Design review of a minibinder against a DUF192 domain-containing protein

The target was a DUF192 domain-containing protein from Candidatus Colwellbacteria, or possibly one domain of it: MKEIELYLKNRRLTVELADTLPRKAKGLMFRKKLESGKGMLFVFKKNQSIPIWMFGMRIPIDIIWINSAKEVVHIERDVEPCTSMHCPIMKSQTPSQYVLEVNAGLSNELGLTINELVSFNLI

The starting design was a 77-residue minibinder: DVYKRILKNEEFKKLLKEIKEKGATDEVLDKLDEFYKTNEDGKKLYDLFEKDVENNKGAVIYLLAAIFIYAHEEANQ

Structure prediction before any mutation:
């Protein structure tokens, strides 16, 4: 499992990379917890519309869409798990290339807003 | 179509059986990624998904259904 460091405002996170189709498909499904300071960064090949759903999730999360310039373009806060095959689909109206998933409440704790710069380097 | 050919593929079926037996472990997901990068139909699906995620989310739904149906260990952790 590849992990990288990512800074969301002044908070350092260690995030797992979902940079392959199967890892993106699994995401954080079935996880009973996400440790403090942990998350997952979904990495796509280009800036585009990226729909996200909560099927198979066991914990609530914040979902943060990030564009190719590493700016926050959309935030869904305190998103609840979904157990049916008819889960709502969430997406950003603004194109994104990355999606960051973290514990619910972190974006509010940090006062995270649209246009914030996210700092990370992909290897 | 490409989805139906993949579901009938014997190598893919073996990977789904491995997911059922071992769960959706990093090892098994890496083997599945190798399948999508080397199998002709798998590569088409992979390229379509990465090119246009919104219009090709069906590939993700097929993978999730396969993982969920066959990966019972992950659901109990």
């Amino acid at each position: 499992m590849k992990e990288i460091e990512l800074y969301l405002k002044n908070r350092r996170l260690t995030v797992e990379l979902a940079d392959t189709l199967p890892r993106k498909a699994k995401g954080l499904m079935f996880r009973k917890k996400l440790e403090s300071g942990k998350g997952m960064l979904f990495v796509f090949k280009k800036n585009q519309s990226i729909p996200i759903w909560m099927f198979g999730m066991r914990i609530p999360i914040d979902i943060i869409w990030i564009n190719s310039a590493k700016e926050v373009v959309h935030i869904e806060r305190d998103v609840e798990p979904c157990t049916s095959m008819h889960c709502p689909i969430m997406k950003s109206q603004t194109p994104s290339q990355y999606v960051l998933e973290v514990n619910a409440g972190l974006s509010n704790e940090l006062g995270l807003t649209i246009n914030e710069l996210v700092s990370f380097n992909l290897i | 179509d490409v989805y139906k050919r993949i579901l009938k593929n014997e190598e893919f079926k073996k990977l789904l059986k491995e997911i059922k037996e071992k769960g959706a472990t990093d090892e098994v997901l890496d083997k599945l990624d190798e399948f999508y990068k080397t199998n002709e139909d798998g590569k088409k699906l992979y390229d379509l998904f990465e090119k246009d995620v919104e219009n090709n989310k069906g590939a993700v739904i097929y993978l999730l259904a396969a993982i969920f149906i066959y990966a019972h260990e992950e659901a109990n952790q």

The site centered on a short target helix running from Leu21 to Lys26, where Leu21, Pro22 and Ala25 offered nonpolar surface among the positive charges of Arg23, Lys24 and Lys26. Surrounding target loops added hydrophobic side chains, including Phe30, Phe44, Trp53 and Phe55, and further basic ones, including Lys45, Lys46, Arg58 and Lys91. The binder met this surface with its third, fourth and fifth helices and their adjoining loops. All structures and binding outcomes here were predicted from models of the complex, and none was measured. Each step was compared with the working design, meaning the best design up to that point.

Step 1 made the binder mutation Asp33Tyr, which was predicted to impair binding. Asp33, in the third helix, had rested against target Thr20 and Pro22 at the start of the target helix. With tyrosine there, the binder could not be placed reliably, so its new contacts were unknown. A bulky ring may have fitted poorly where a short acidic side chain had sat, and the aspartate stayed.

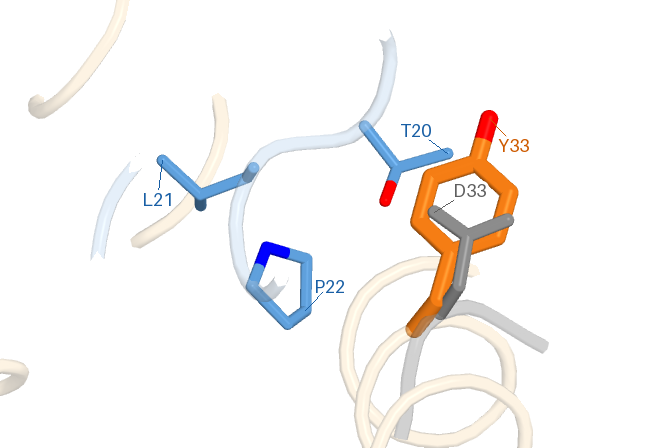
Asp33Tyr is shown with the old side chain in gray, the new one in orange, and target Thr20, Leu21 and Pro22 in blue. These views use one predicted model apiece and draw its polar contacts as dashes; the text goes by what most predictions agree on, which may be fewer bonds.

Step 2 combined Glu50Lys with Glu74Leu, and computed binding went down sharply. Glu50, in the fourth helix, had formed a salt bridge with target Lys24, lain against Lys45 and made a backbone hydrogen bond to Gln48. Binder Glu74, in the fifth helix, had touched target Phe30. The variant gave no trustworthy model of the complex and was dropped. Putting a positive charge between two target lysines seemed the likelier cause, though neither mutation was tested alone.

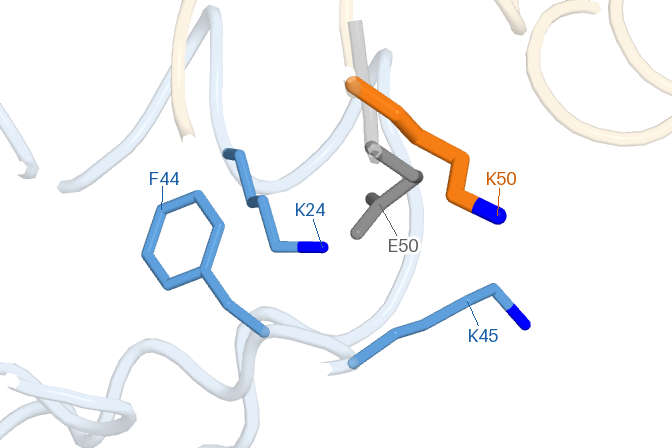
Glu50Lys is shown near target Lys24, Phe44 and Lys45, with the variant laid onto the earlier design's pose.

In step 3, the Phe49Leu variant was predicted to bind more weakly. Phe49 had reached from the fourth helix to target Leu21 and Phe44, spanning the target's helix and a neighboring loop. Leucine left the binder's position uncertain and was not kept. Since it is also hydrophobic, the result suggested that this spot needed the reach or flat face of an aromatic ring.

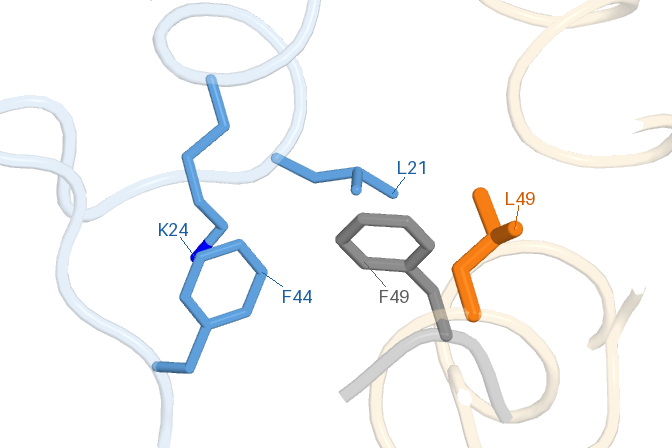
Phe49Leu is shown with target Leu21, Lys24 and Phe44.

In step 4, the Phe49Tyr variant was predicted to bind more tightly. Tyrosine kept the contact with target Leu21 but gave up Phe44. Elsewhere, binder Ile61 gained target Leu21 and binder Tyr62 gained target Phe55, while binder Glu50 and Val53 lost their packing against target Lys45 and Phe44, respectively. A ring with a polar tip may have suited this border between nonpolar and charged surface, although no hydrogen bond from the hydroxyl was seen. Tyr49 entered the working design.

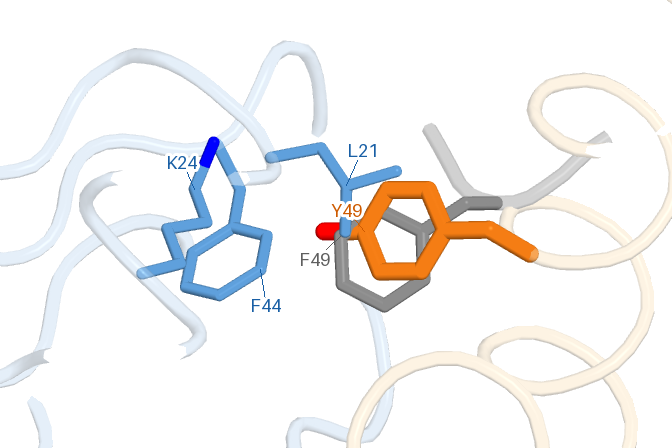
Phe49Tyr is shown with target Leu21, Lys24 and Phe44.

Step 5 tried Phe68Met, and predicted binding was essentially unchanged. From the fifth helix, Phe68 had covered target Ala25, Lys26 and Phe30. Methionine held the first two and exchanged Phe30 for Met29. A flexible nonpolar chain apparently filled this patch about as well as the ring did, and the working design retained Phe68.

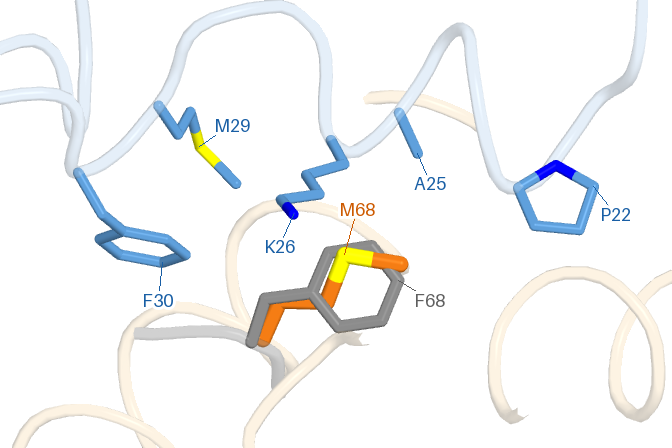
Phe68Met is shown among target Pro22, Ala25, Lys26, Met29 and Phe30.

Tyr46Phe, in step 6, scored about level with the working design. Both versions of this fourth-helix residue leaned on target Leu21. The ring therefore seemed to supply the contact, with the hydroxyl adding little, and Tyr46 was left in place.

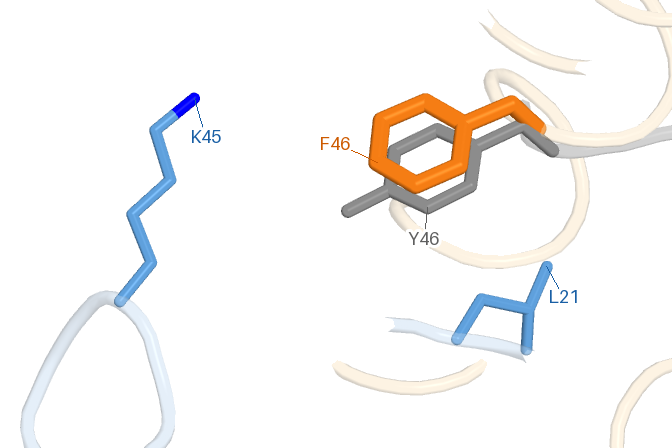
Tyr46Phe is shown beside target Leu21 and Lys45.

Step 7 introduced Glu54Ile, and predicted binding was greatly reduced. Glu54 lay in the loop between the fourth and fifth helices and, in the working design, formed a salt bridge with target Lys46. Isoleucine only grazed target Ser49. Binder Ile61, Tyr62 and Ala65 also lost their respective contacts with target Leu21, Phe55 and Met29, while binder Asp26 and Glu50 gained packing against target Arg23 and Lys45. Removing the charge may have released the loop and loosened the helix after it. The mutation was discarded.

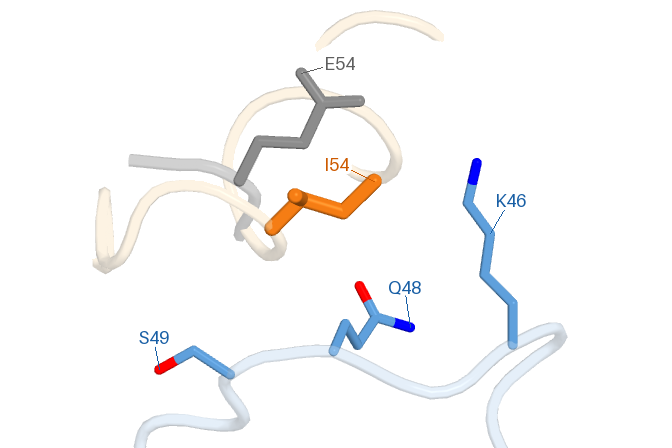
Glu54Ile is shown with target Lys46, Gln48 and Ser49.

With Asp26Asn in step 8, computed binding stayed about the same. Asp26, early in the third helix, had formed a salt bridge with target Arg23, touched Met1 and hydrogen-bonded to the Met1 backbone. Asparagine made only a hydrogen bond to Arg23. A neutral polar group of similar size thus appeared sufficient here, but it brought no advantage and Asp26 remained.

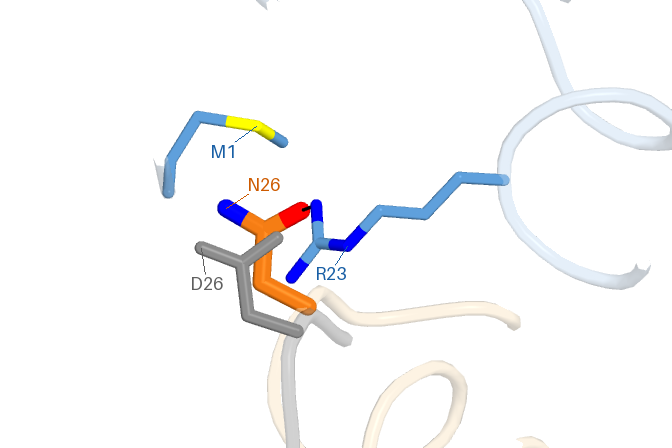
Asp26Asn is shown next to target Met1 and Arg23.

Step 9 paired Asp26Val with Ile61Thr and scored far below the working design. Valine could not reproduce the polar bonds from Asp26 to target Met1 and Arg23. Threonine put a smaller, more polar group in the fifth helix, where Ile61 had nestled against target Leu21, Lys24, Ala25 and Trp53. No dependable binding geometry emerged, and the pair was dropped. Either mutation could have done the damage, and their shares could not be separated.

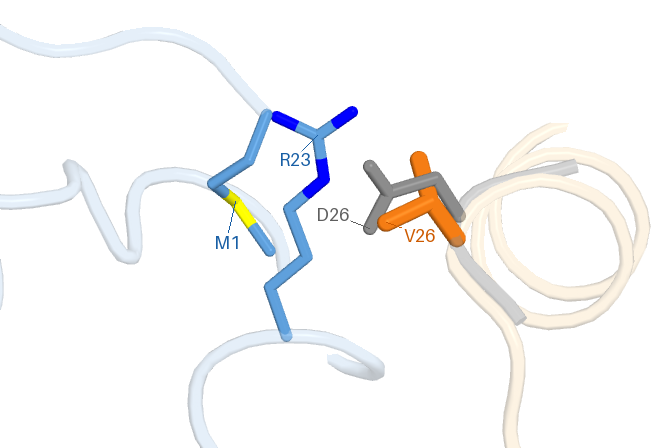
Asp26Val is shown next to target Met1 and Arg23.

Step 10 made Tyr62Met and Leu63Phe together, with little change in predicted binding. In the fifth helix, Tyr62 had contacted target Trp53 and Phe55, whereas methionine reached only Trp53. Binder position 63 had no consistent contact with the target in either form. Binder Ala24 lost its backbone hydrogen bond to target Lys26, and binder Tyr36 and Ile61 slipped off target Leu21. The contacts did not explain why these losses cost so little. Neither mutation was carried forward.

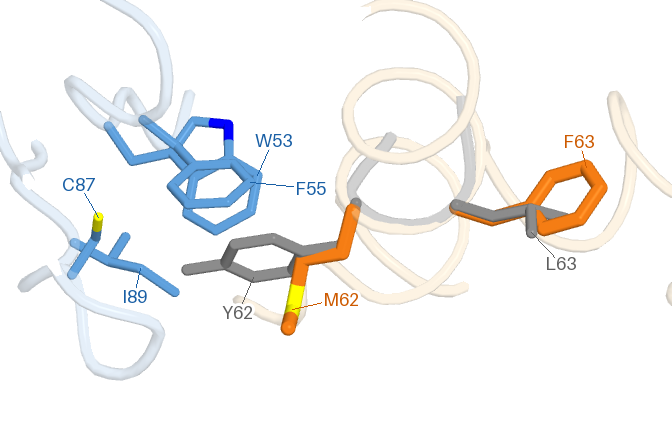
Tyr62Met and Leu63Phe are shown with target Trp53, Phe55, Cys87 and Ile89.

In step 11, the Asp30Glu variant was predicted to bind about as tightly as the working design. Either acid at this third-helix position formed a salt bridge with target Arg23, whose long, flexible side chain could probably accommodate the extra methylene. Binder Tyr62 lost touch with target Phe55 at no evident cost. Asp30 was retained.

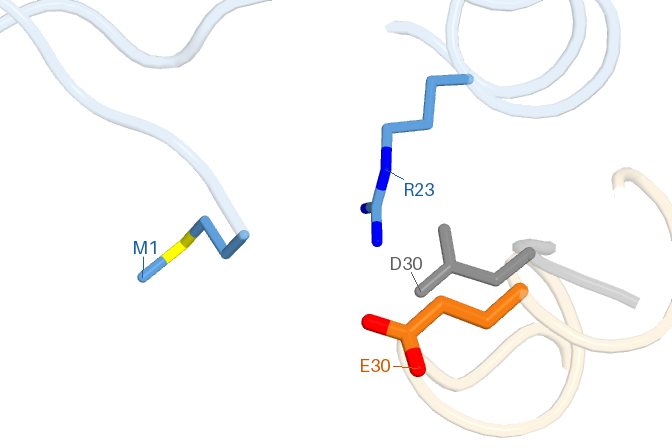
Asp30Glu is shown with target Met1 and Arg23.

Step 12 combined Asp30Glu with Tyr62Leu, and the pair was predicted to impair binding. The salt bridge to target Arg23 again survived. Leu62 touched target Trp53 but not Phe55, and binder Ala65 gained a contact with Trp53. Because Asp30Glu alone had been neutral, the leucine was the likelier cause. Losing Phe55 could not account for the result, as that had been tolerated before, so the branched side chain may simply have fitted less well against the tryptophan. Both mutations were set aside.

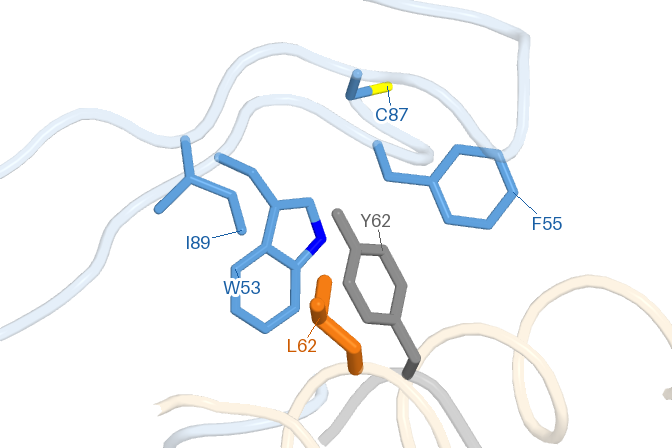
Tyr62Leu is shown with target Trp53, Phe55, Cys87 and Ile89.

Step 13 tested Glu54Tyr, and computed binding went down steeply. The salt bridge to target Lys46 gave way to glancing contacts with Ser49, Pro51 and Lys91. Binder Val53 and Ala66 picked up target Phe44 and Met85, respectively, but binder Tyr62 lost target Phe55 and binder His72 lost a hydrogen bond to target Arg58. An aliphatic and an aromatic replacement had now both fared badly, which pointed to a need for negative charge in this loop. Glu54 stayed.

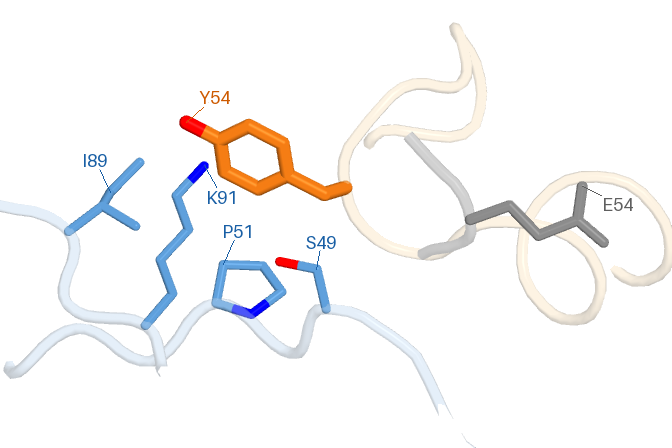
Glu54Tyr is shown near target Ser49, Pro51, Ile89 and Lys91, with the old binder laid onto the new pose.

Step 14 tested Tyr36Phe, and computed binding went up. This third-helix residue lay against target Leu21 and Pro22 both before and after. Elsewhere, binder Asp26 added packing against target Arg23, and binder Tyr62 let go of target Phe55. The nearly unchanged contacts gave no clear explanation, but a purely nonpolar ring may have suited two target side chains that offered a hydroxyl no partner. Phe36 joined Tyr49 in the working design.

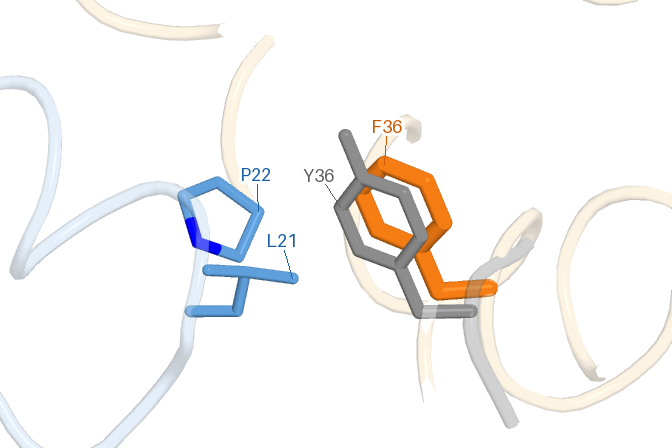
Tyr36Phe is shown against target Leu21 and Pro22.

In step 15, Tyr62Met and His72Glu together scored below the working design. Methionine kept the contact that Tyr62 had made with target Trp53. Farther along the fifth helix, His72 had rested on target Phe30 and hydrogen-bonded to Arg58. Glutamate stayed on Phe30 but made no bond to Arg58 in this model, despite its complementary charge. The lost bond or the lost tyrosine ring could have been responsible, and the pair was not adopted.

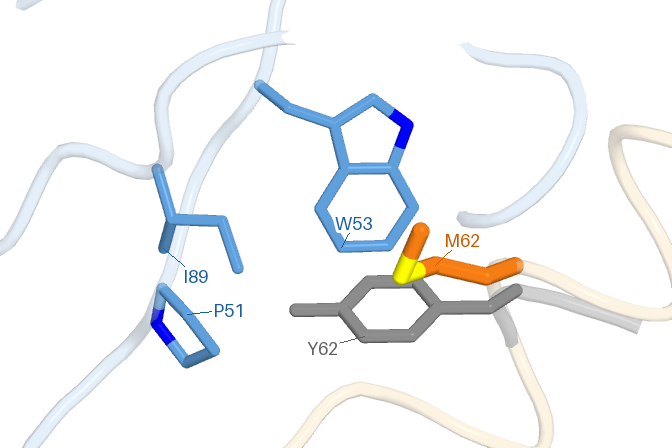
Tyr62Met is shown with target Pro51, Trp53 and Ile89.

Phe68Ile, in step 16, left predicted binding roughly unchanged. Where phenylalanine had covered target Ala25, Lys26 and Phe30, isoleucine met Met29 and Phe30. Binder Leu64 and Ala65 gained contacts with target Pro22 and Ala25, respectively, perhaps compensating for the smaller side chain. As with methionine, the position seemed tolerant of different hydrophobic shapes. Phe68 was kept.

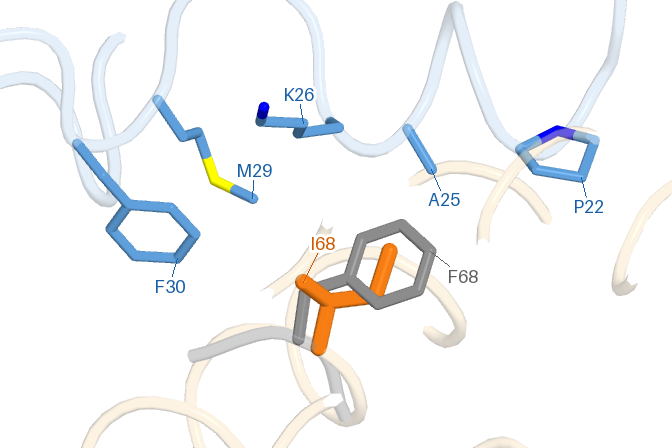
Phe68Ile is shown among target Pro22, Ala25, Lys26, Met29 and Phe30.

Step 17 introduced Gly58Gln, and the variant was predicted to bind much more weakly. Neither residue at this loop position, just before the fifth helix, made a lasting contact with the target. Binder Ile61 lost target Lys24, yet binder Asp26 gained a hydrogen bond to the backbone of target Met1, binder Glu54 a salt bridge with target Lys91, and binder Lys57 a contact with target Pro51. These shifts did not explain so large a drop. An indirect effect on the loop was possible, since glycine allows backbone shapes that other residues resist. Gly58 remained.

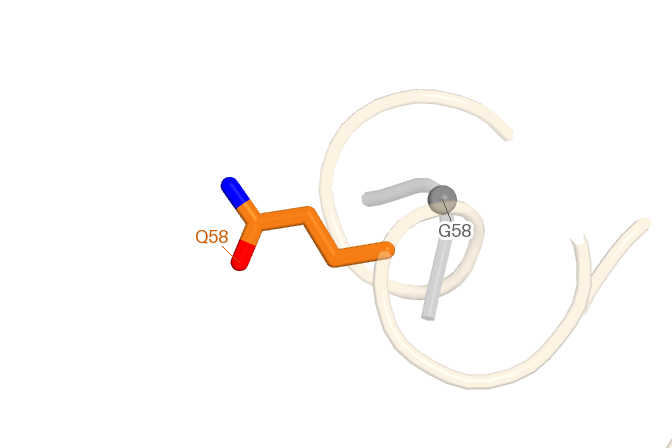
Gly58Gln is shown with no target residue close enough to be drawn.

Step 18 combined Lys57Glu with His72Glu, and the pair was predicted to improve binding. Glu72 kept histidine's contact with target Phe30 and this time replaced the hydrogen bond to Arg58 with a salt bridge. Binder loop position 57 had no persistent target partner before or after, but reversing its charge may have made the binder more attractive to this basic site. Binder Asp26 gained backbone-mediated hydrogen bonds with target Met1 and Arg23, as did binder Lys51 with target Lys46, while binder Leu29 and Phe36 lost target Lys26 and Pro22, respectively. Neither mutation could be credited alone, especially as His72Glu had been part of a losing pair in step 15. Both entered the working design.

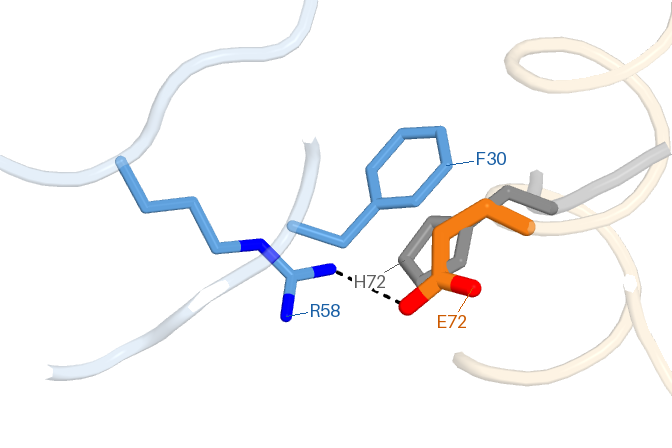
His72Glu is shown with target Phe30 and Arg58.

Step 19 applied Gly58Gln to this new working design, and predicted binding was about unchanged. Position 58 again stayed out of the interface. Binder Tyr46 gained a hydrogen bond to target Lys45 and binder Phe68 reached target Met29, while binder Val53 lost its backbone hydrogen bond to target Gln48. The contrast with step 17 suggested that any need for glycine depended on the surrounding sequence, perhaps on the neighbor at position 57. The glutamine was not kept.

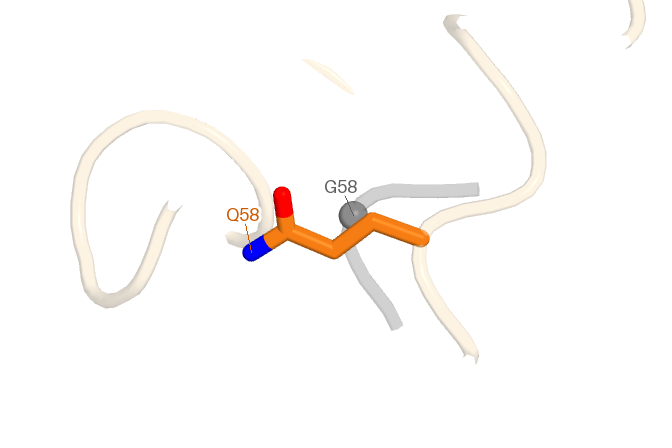
Gly58Gln is shown on the binder, with no target residue near enough to appear.

The best design overall came from step 18 and carried Tyr36Phe, Phe49Tyr, Lys57Glu and His72Glu. It scored far above the starting design, and its interface was predicted with confidence.

Its sequence was: DVYKRILKNEEFKKLLKEIKEKGATDEVLDKLDEFFKTNEDGKKLYDLYEKDVENNEGAVIYLLAAIFIYAEEEANQ

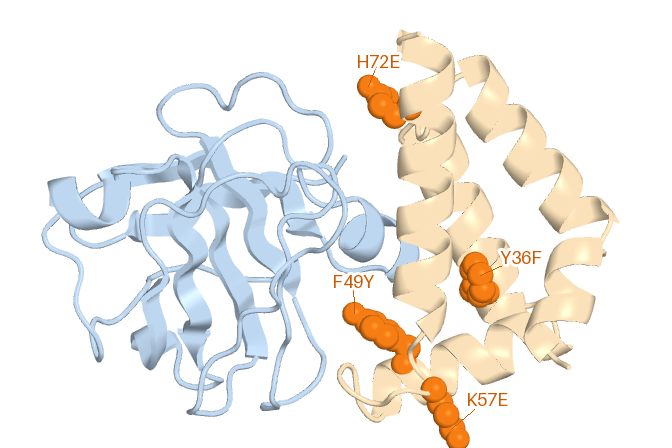
The whole final complex is shown with the target in pale blue, the binder in pale orange, and the side chains changed by Tyr36Phe, Phe49Tyr, Lys57Glu and His72Glu as orange spheres.

Taken together, the predictions favored a nonpolar cradle around target Leu21, Pro22 and Ala25, built from binder Leu29, Leu32, Phe36, Tyr46, Tyr49, Val60, Ile61 and Leu64. The preferred ring depended on its position: phenylalanine at 36, tyrosine at 49, and either at 46. The binder's fifth helix extended this surface, with Tyr62 and Ala65 on target Trp53 and binder Phe68 and Ile69 around target Phe30. Binder position 68 accepted methionine or isoleucine, whereas tyrosine remained the safest choice at 62.

Around that core, the predictions favored acidic binder residues facing the target's basic ones. In the final model, Asp26 and Asp30 paired with target Arg23, Glu50 with target Lys45, Glu54 with target Lys91, and Glu72 with target Arg58. Glu54 had the strongest individual support, while Glu72 was favored only in company with Glu57. Position 26 tolerated asparagine, and position 30 took either acid. The predictions argued against tyrosine at 33, leucine at 49 and hydrophobic replacements at 54, and made replacing Gly58 a risk that depended on context. On the weaker evidence of paired mutations, they also discouraged leucine at 62, lysine at 50 with leucine at 74, and valine at 26 with threonine at 61.